Side-chain recognition between a minibinder and a fungal Hsp70 protein

Target, an Hsp70 family protein from Rhizophagus irregularis: MDIRAVVAIDFGTTFSGFAYSNRADPEIITNDVWPQQIGVLKTNTVLQYDSNYQNVIKWGNPALAQRQSRKSKNLSVSKSVELFKLHLGNIPQNEKPPLPHQLNYEKSIGDYLRELGKPN

Starting binder, 65 residues: GEEIREAFREIVTPIVDALPELGGPRVTREFYVDDDDKYVVRVRLEARDDDDDDDDSLLIIIEIL

The two are predicted to dock like this:
């Protein structure tokens, strides 16, 4: 009954990060490489999808670029999706930030966690 | 590190399926992966308050056996 590895994920409303350790090399490794970022221990809790909201196109810091788009239509990508973590817990429904109707918070949280787990 | 990332990716769905049960106190869950690489995974979820509401977080701790 030996623990082979531990992963700790800090999943925040705005920023998220993770660290891990394994029995073969017990040094704690805190991830500091993210899409287009190096040397910071957390990245943005943000996604961008294709126009149909089926696949993640960008996540983390690069996904912020679409937050401020003023173009009338960007037909190939979604606007940035954020604040989905706030749908956890017991806050009143009228206080939950809206999500695009094509999404629910479970999908977005799962999509974000899957991106965190991908190789760099 | 790659083995750990792969194991984590395989348990994302069970983690997400457990999320609706998090409206209250800390939750601890154990999962198995149904293949040659069996995992006993304990998930512990803790609310983190960063003093001024700036960025509340959920700590997800995954122990792979």
């Amino acid at each position: 009954m030996d623990i082979r590895a531990v992963v700790a994920i800090d999943f925040g409303t705005t920023f998220s990060g993770f660290a891990y350790s394994n029995r073969a090399d017990p040094e704690i490794i805190t991830n500091d490489v993210w899409p287009q970022q190096i040397g910071v221990l957390k990245t943005n809790t943000v996604l961008q999808y294709d126009s149909n909201y089926q696949n993640v196109i960008k996540w983390g810091n690069p996904a912020l670029a679409q937050r401020q788009s003023r173009k009338s239509k960007n037909l190939s990508v979604s606007k940035s999706v954020e604040l989905f973590k706030l749908h956890l817990g017991n806050i009143p429904q009228n206080e939950k930030p809206p999500l695009p109707h094509q999404l629910n918070y479970e999908k977005s949280i799962g999509d974000y966690l899957r991106e965190l787990g991908k190789p760099n | 590190g790659e083995e750990i990332r792969e194991a984590f990716r395989e348990i994302v769905t069970p983690i997400v399926d457990a999320l609706p049960e998090l409206g209250g106190p800390r939750v601890t869950r154990e999962f198995y992966v149904d293949d040659d690489d069996k995992y006993v995974v304990r998930v512990r979820l803790e609310a983190r308050d960063d003093d001024d509401d700036d960025d509340d977080s959920l700590l997800i701790i995954i122990e792979i056996l």

The binder's third strand paired with the target strand running from Arg4 to Phe11. Its first helix lay against target Leu88 and the helical stretch from Glu106 to Gly117, while an acidic binder loop met target Gly12 to Phe15. All structures and binding effects described here came from computation rather than measurement.

1. The first round combined R5M and I64L. Binder Arg5 had hydrogen-bonded to target Asn31 and the Lys118 backbone, and Ile64 had paired with the backbone of target Arg4 and Ala5. The variant was a stronger predicted binder than the start and became the current lead. Met5 nestled against target Val7, Phe18 and Gly117, while Leu64 kept the pairing and added packing on Arg4. Better nonpolar burial plausibly helped, though neither substitution was tested alone.

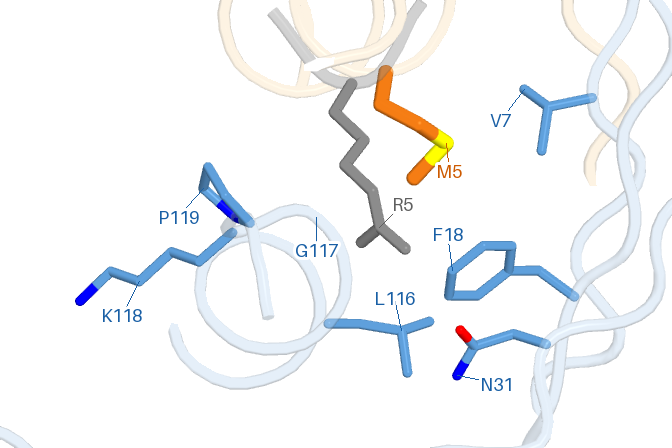
R5M near target Val7, Phe18, Asn31 and Gly117, with the old side chain gray, the new one orange and target residues blue. Here and below, any dashes link polar atoms that lie close in one sampled model; the text follows the consensus of the predictions, so the two can differ.

2. D54A altered a binder loop aspartate that only grazed target Thr13. The predicted effect on binding was a large reduction. No reliable bound arrangement emerged, and so marginal a contact did not explain the loss.

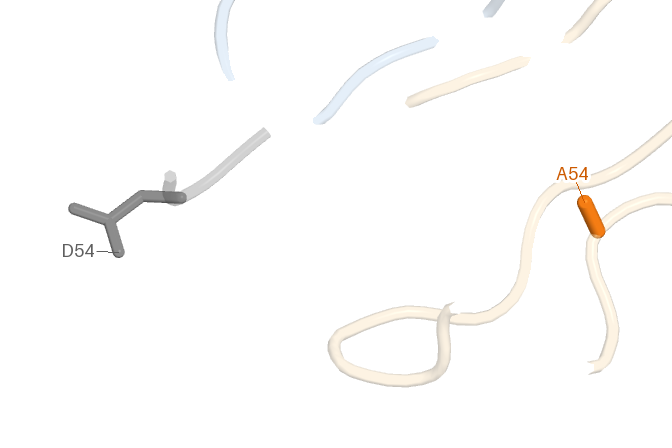
D54A overlaid on the earlier design's pose, with no target residue close enough to draw.

3. R9I was paired with R42H. Binder Arg9 had lain along target Gly117, Lys118 and Pro119, hydrogen-bonding to the Gly117 backbone; Arg42 had just brushed target Ile3. The computed verdict was a severe impairment. The complex could not be placed with confidence. Isoleucine could not supply arginine's hydrogen bond, a possible cause, although R42H may have contributed.

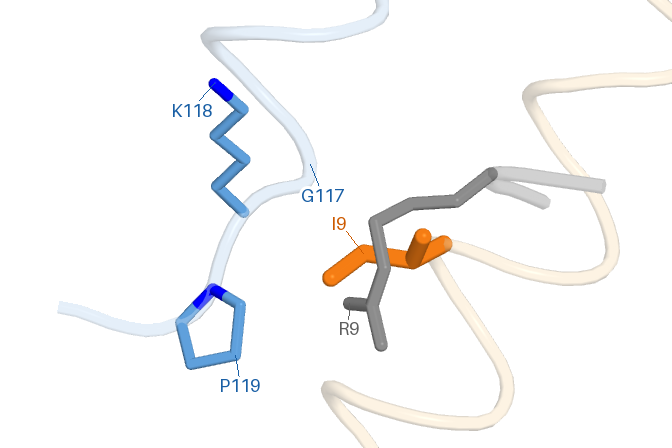
R9I beside target Gly117, Lys118 and Pro119.

4. M5A and L22I changed the binder methionine on target Val7, Phe18 and Gly117 and a leucine at the fringe of target Leu88. This form was predicted to grip less tightly. Ala5 made no lasting contact, binder Arg9 lost Gly117, and Ile22 stayed peripheral. Alanine was probably too short for the patch, though its effect was not isolated.

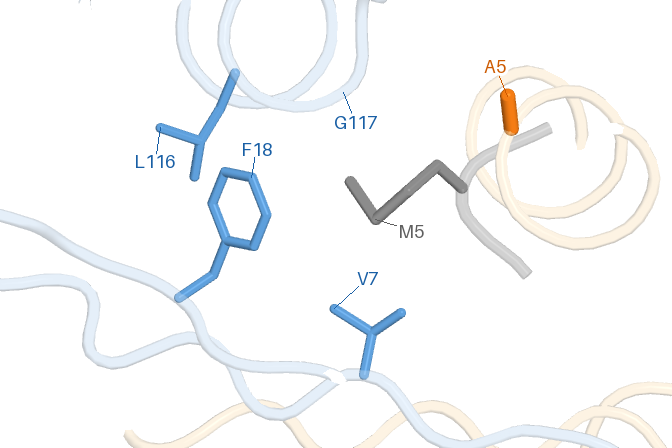
M5A facing target Val7, Phe18, Leu116 and Gly117.

5. L19Y replaced the binder leucine resting on target Leu88 and Ile109. The variant showed reduced binding in the model. Tyr19 kept only Leu88, while binder Val16 picked up Ile109. The larger, more polar ring may have fitted this aliphatic surface poorly.

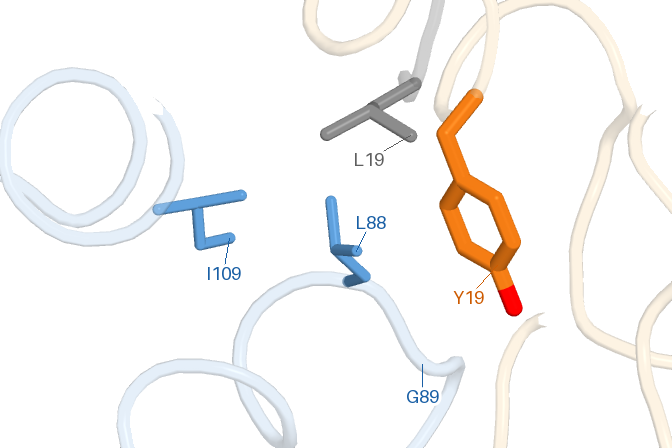
L19Y near target Leu88, Gly89 and Ile109.

6. L65K changed the binder's last residue, which had leaned on target Ile3. Set against the current lead, the variant was a weaker predicted binder. Lys65 made a backbone hydrogen bond to target Arg4 but gave up the packing, suggesting that this end preferred a nonpolar side chain.

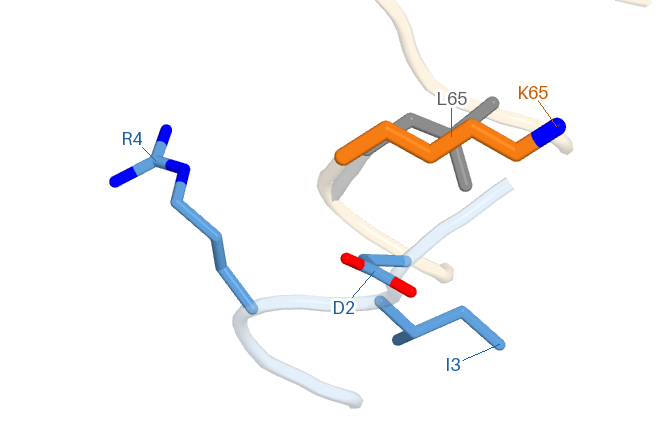
L65K beside target Asp2, Ile3 and Arg4.

7. G23L came with D56E. Binder Gly23 had skimmed target Asn90, and Asp56 had hydrogen-bonded through its backbone to target Thr13. The computed effect was a steep reduction in binding, with no dependable docked structure. Losing glycine's flexibility or lengthening the acidic side chain could each have disturbed a loop.

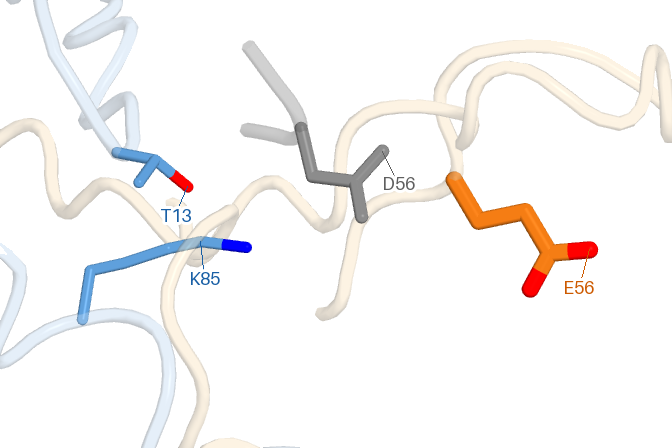
D56E overlaid on the earlier design's pose, near target Thr13 and Lys85.

8. L58T altered a binder strand residue that both paired with and packed against target Phe11. The prediction was an improvement, and this became the current lead. Thr58 kept the backbone pairing and hydrogen-bonded to target Lys85, so a small hydroxyl-bearing side chain apparently suited this partly polar spot. Binder Pro20 also settled on target Leu88, and Val16 took over Ile109 from Leu19.

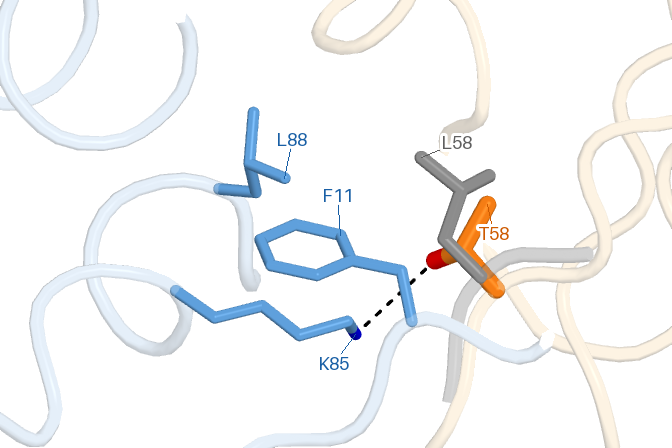
L58T among target Phe11, Lys85 and Leu88.

9. I61L changed a binder residue in only glancing contact with target Val6, Val7 and Ala8. This form was expected to grip about as tightly, and the lead stood. Leu61 packed against Val6 and Ala8, but the closer contact seemingly added little.

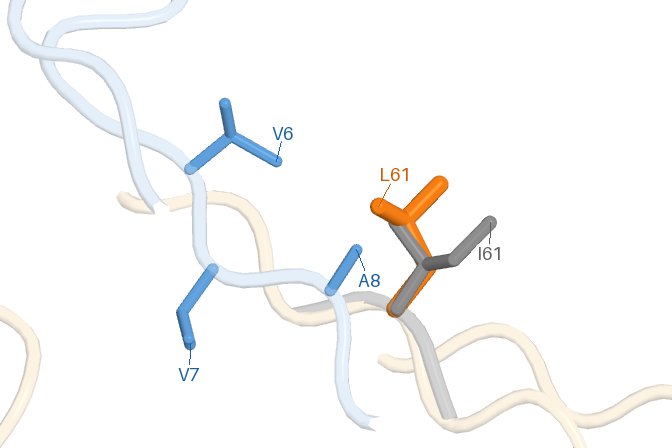
I61L alongside target Val6, Val7 and Ala8.

10. D54A was combined with S57N. Binder Asp54 had no persistent target contact in the current lead, and Ser57 hydrogen-bonded to target Asp10. The variant showed greatly reduced predicted binding. Asn57 kept that bond and packed on Asp10 and Gly12, but binder Pro20, Gly23 and Asp55 lost contacts with target Leu88, Asn90 and Phe15, respectively. Round 2 cast suspicion on D54A.

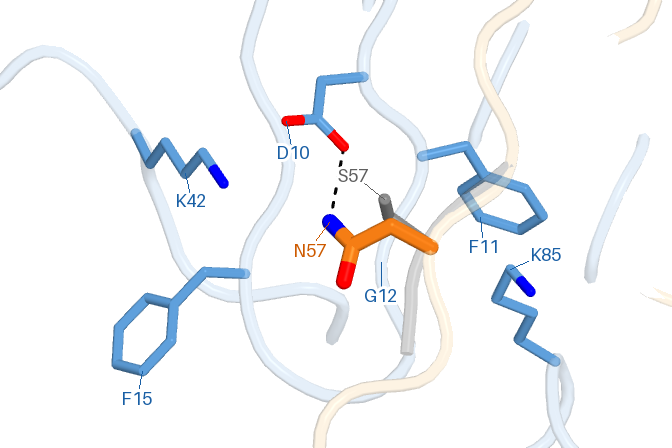
S57N near target Asp10, Phe11, Gly12 and Lys85.

11. F8I accompanied S57N. Binder Phe8 had sat against target Ile9, Leu113 and Gly117, and Ser57 had bonded to Asp10. The variant was a weaker computed binder. Asn57 again held Asp10, but Ile8 reached only target Val7, which binder Met5 lost, and binder Thr13 released target Arg114. The smaller, branched side chain may have underfilled the ring's space.

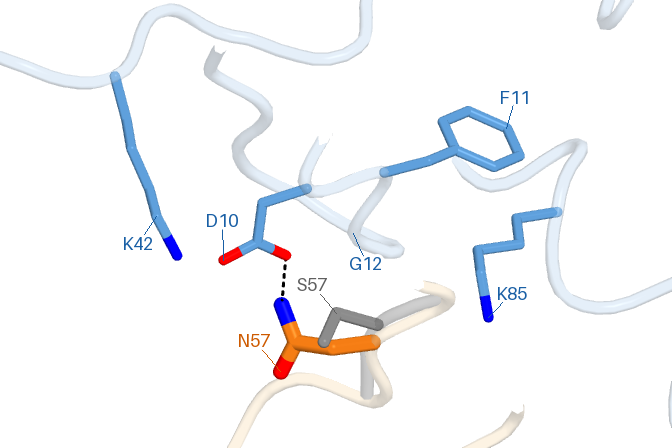
S57N near target Asp10, Gly12, Lys42 and Lys85.

12. D56W replaced the binder aspartate whose backbone bonded to target Thr13. The predicted effect was a large reduction in binding, and no trustworthy complex resulted. Together with round 7, this suggested that the loop tolerated little extra size here.

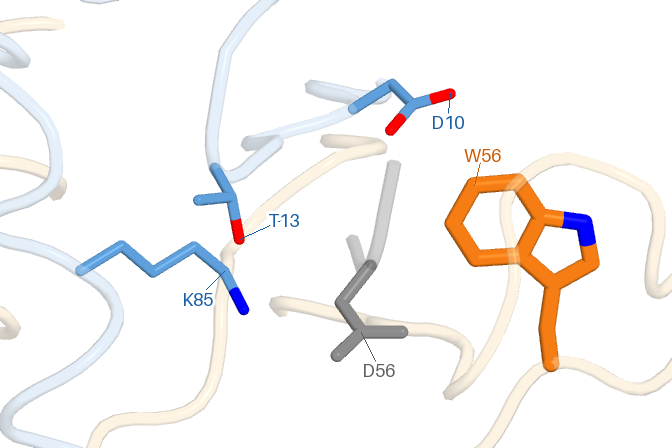
D56W overlaid on the earlier design's pose, near target Asp10, Thr13 and Lys85.

13. L19D and I62L changed the binder leucine on target Leu88 and the isoleucine paired with and packed against target Val7. The modelled result was a major impairment. Leu62 preserved its contacts, whereas Asp19 disengaged and binder Pro20 and Gly23 lost Leu88 and Asn90. A charge facing a nonpolar surface was the likelier cause, though this was not isolated.

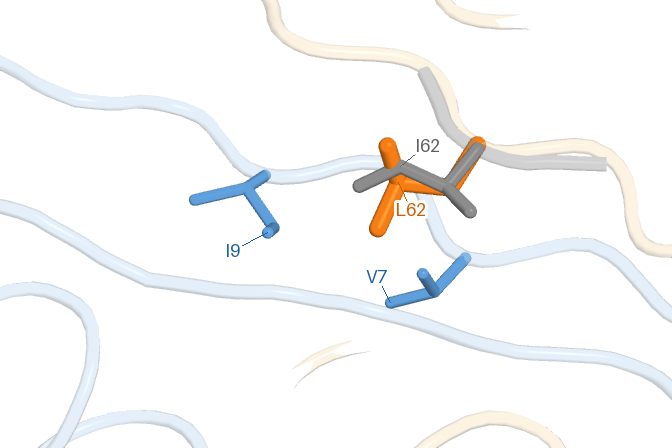
I62L against target Val7 and Ile9.

14. V12I enlarged the binder valine lying on target Gly110, Leu113 and Arg114. The predicted grip was essentially unchanged, and the substitution was not kept. Ile12 met the same residues, while binder Arg9 lost Lys118 and binder Thr13 lost Arg114. The extra carbon was apparently accommodated without net benefit.

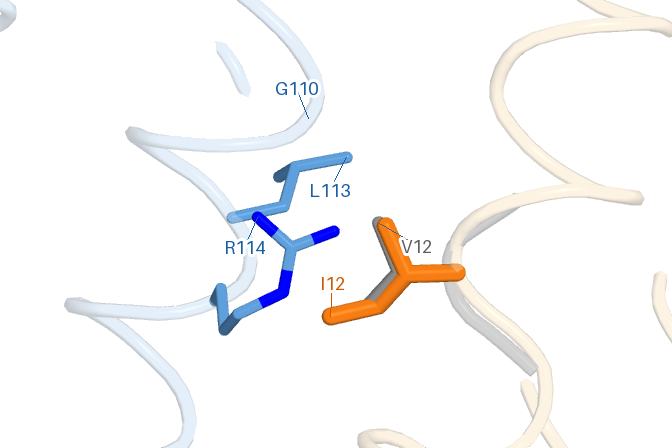
V12I against target Gly110, Leu113 and Arg114.

15. E2S shortened a binder glutamate that touched target Tyr20 and hydrogen-bonded to Asn22. The variant showed similar computed binding and was not adopted. Ser2 formed no stable contact, implying that these interactions at the chain's end contributed little.

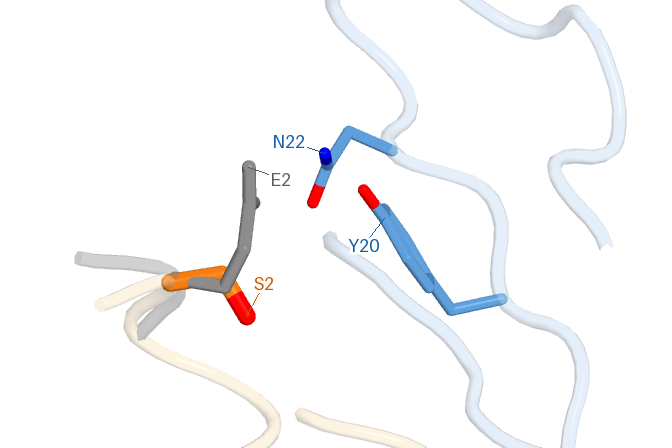
E2S near target Tyr20 and Asn22.

16. S57N alone replaced the binder serine bonded to target Asp10. The variant was predicted to be a roughly equivalent binder, leaving the lead in place. Asn57 retained the bond and packed on Asp10 and Gly12; binder Asp56 gained a backbone bond to target Lys85, while Asp55 lost Gly12 and Phe15. This neutrality pointed to D54A and F8I as the liabilities in rounds 10 and 11.

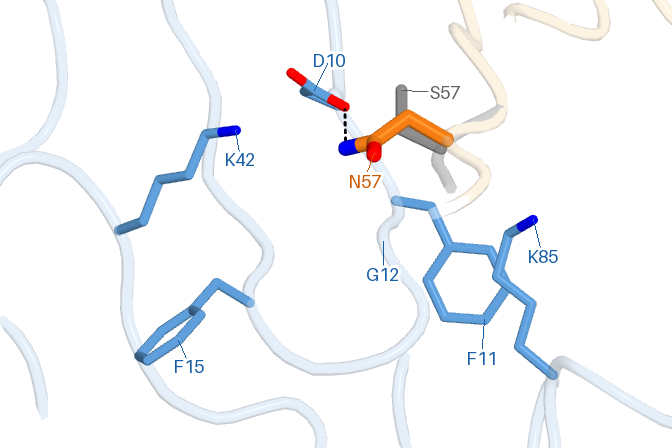
S57N among target Asp10, Gly12, Phe15 and Lys85.

17. D55K was joined by I61V. Binder Asp55 had packed on target Gly12, Thr13 and Thr14 and hydrogen-bonded along Thr13 to Phe15; Ile61 had lightly touched Val6 to Ala8. The computed effect was about neutral, and the lead was retained. Lys55 made no sustained contact, binder Gly23 lost Asn90, and Val61 packed on Ala8. The contacts did not explain why shedding Asp55's network cost so little.

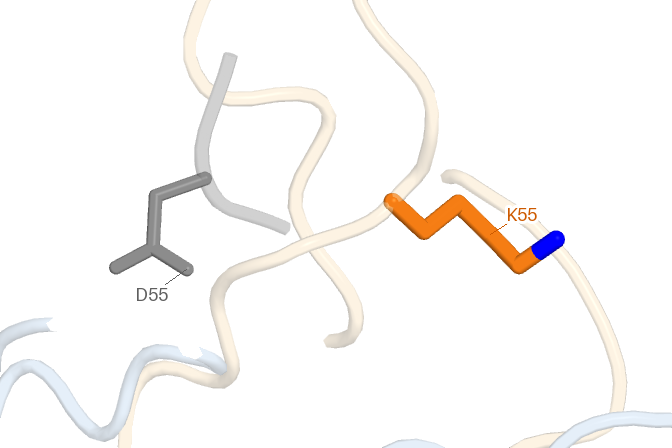
D55K with the earlier binder overlaid on the new pose and no target residue close enough to draw.

18. I61T put a hydroxyl at the binder position skirting target Val6, Val7 and Ala8. The prediction was a probable wash, and the lead stood. Thr61 remained just as peripheral, consistent with a position where side-chain identity mattered little.

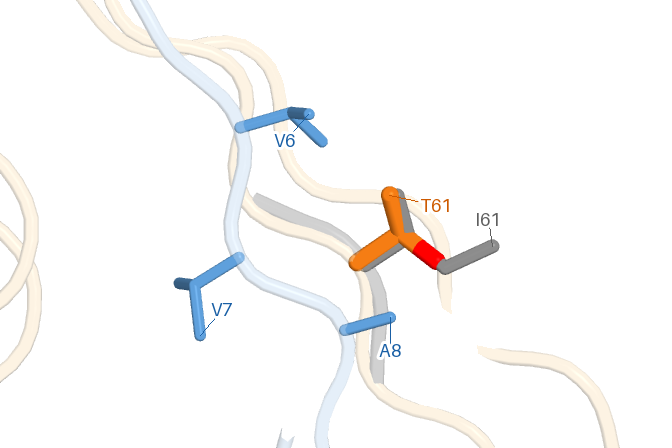
I61T alongside target Val6, Val7 and Ala8.

The best design came from round 8 and carried R5M, L58T and I64L. It had a confidently modelled interface and far better predicted binding than the start.

Final binder: GEEIMEAFREIVTPIVDALPELGGPRVTREFYVDDDDKYVVRVRLEARDDDDDDDDSTLIIIELL

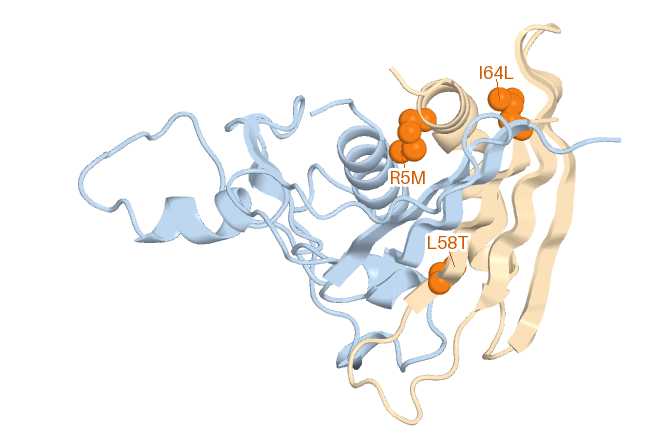
The final complex, with the target pale blue, the binder pale orange and the substituted side chains as orange spheres.

Overall, the predictions favored a binder that paired with the target's strand through positions 58, 60, 62 and 64 and covered the neighboring nonpolar surface with a helix. That helix did best with methionine at 5 against target Val7 and Phe18, phenylalanine at 8 against Ile9 and Leu113, valine or isoleucine at 12, and leucine at 19 against Leu88. Polar groups were favored where they had partners: binder Thr58 with target Lys85, serine or asparagine at 57 with Asp10, and possibly Arg9 with the Gly117 backbone.

The predictions also favored keeping binder Asp54, Asp56 and Leu65, while positions 2, 61 and apparently 55 tolerated change. They argued against shrinking 5 or 8, placing tyrosine or a charge at 19, enlarging 56, and judging a residue's importance by its visible contacts alone.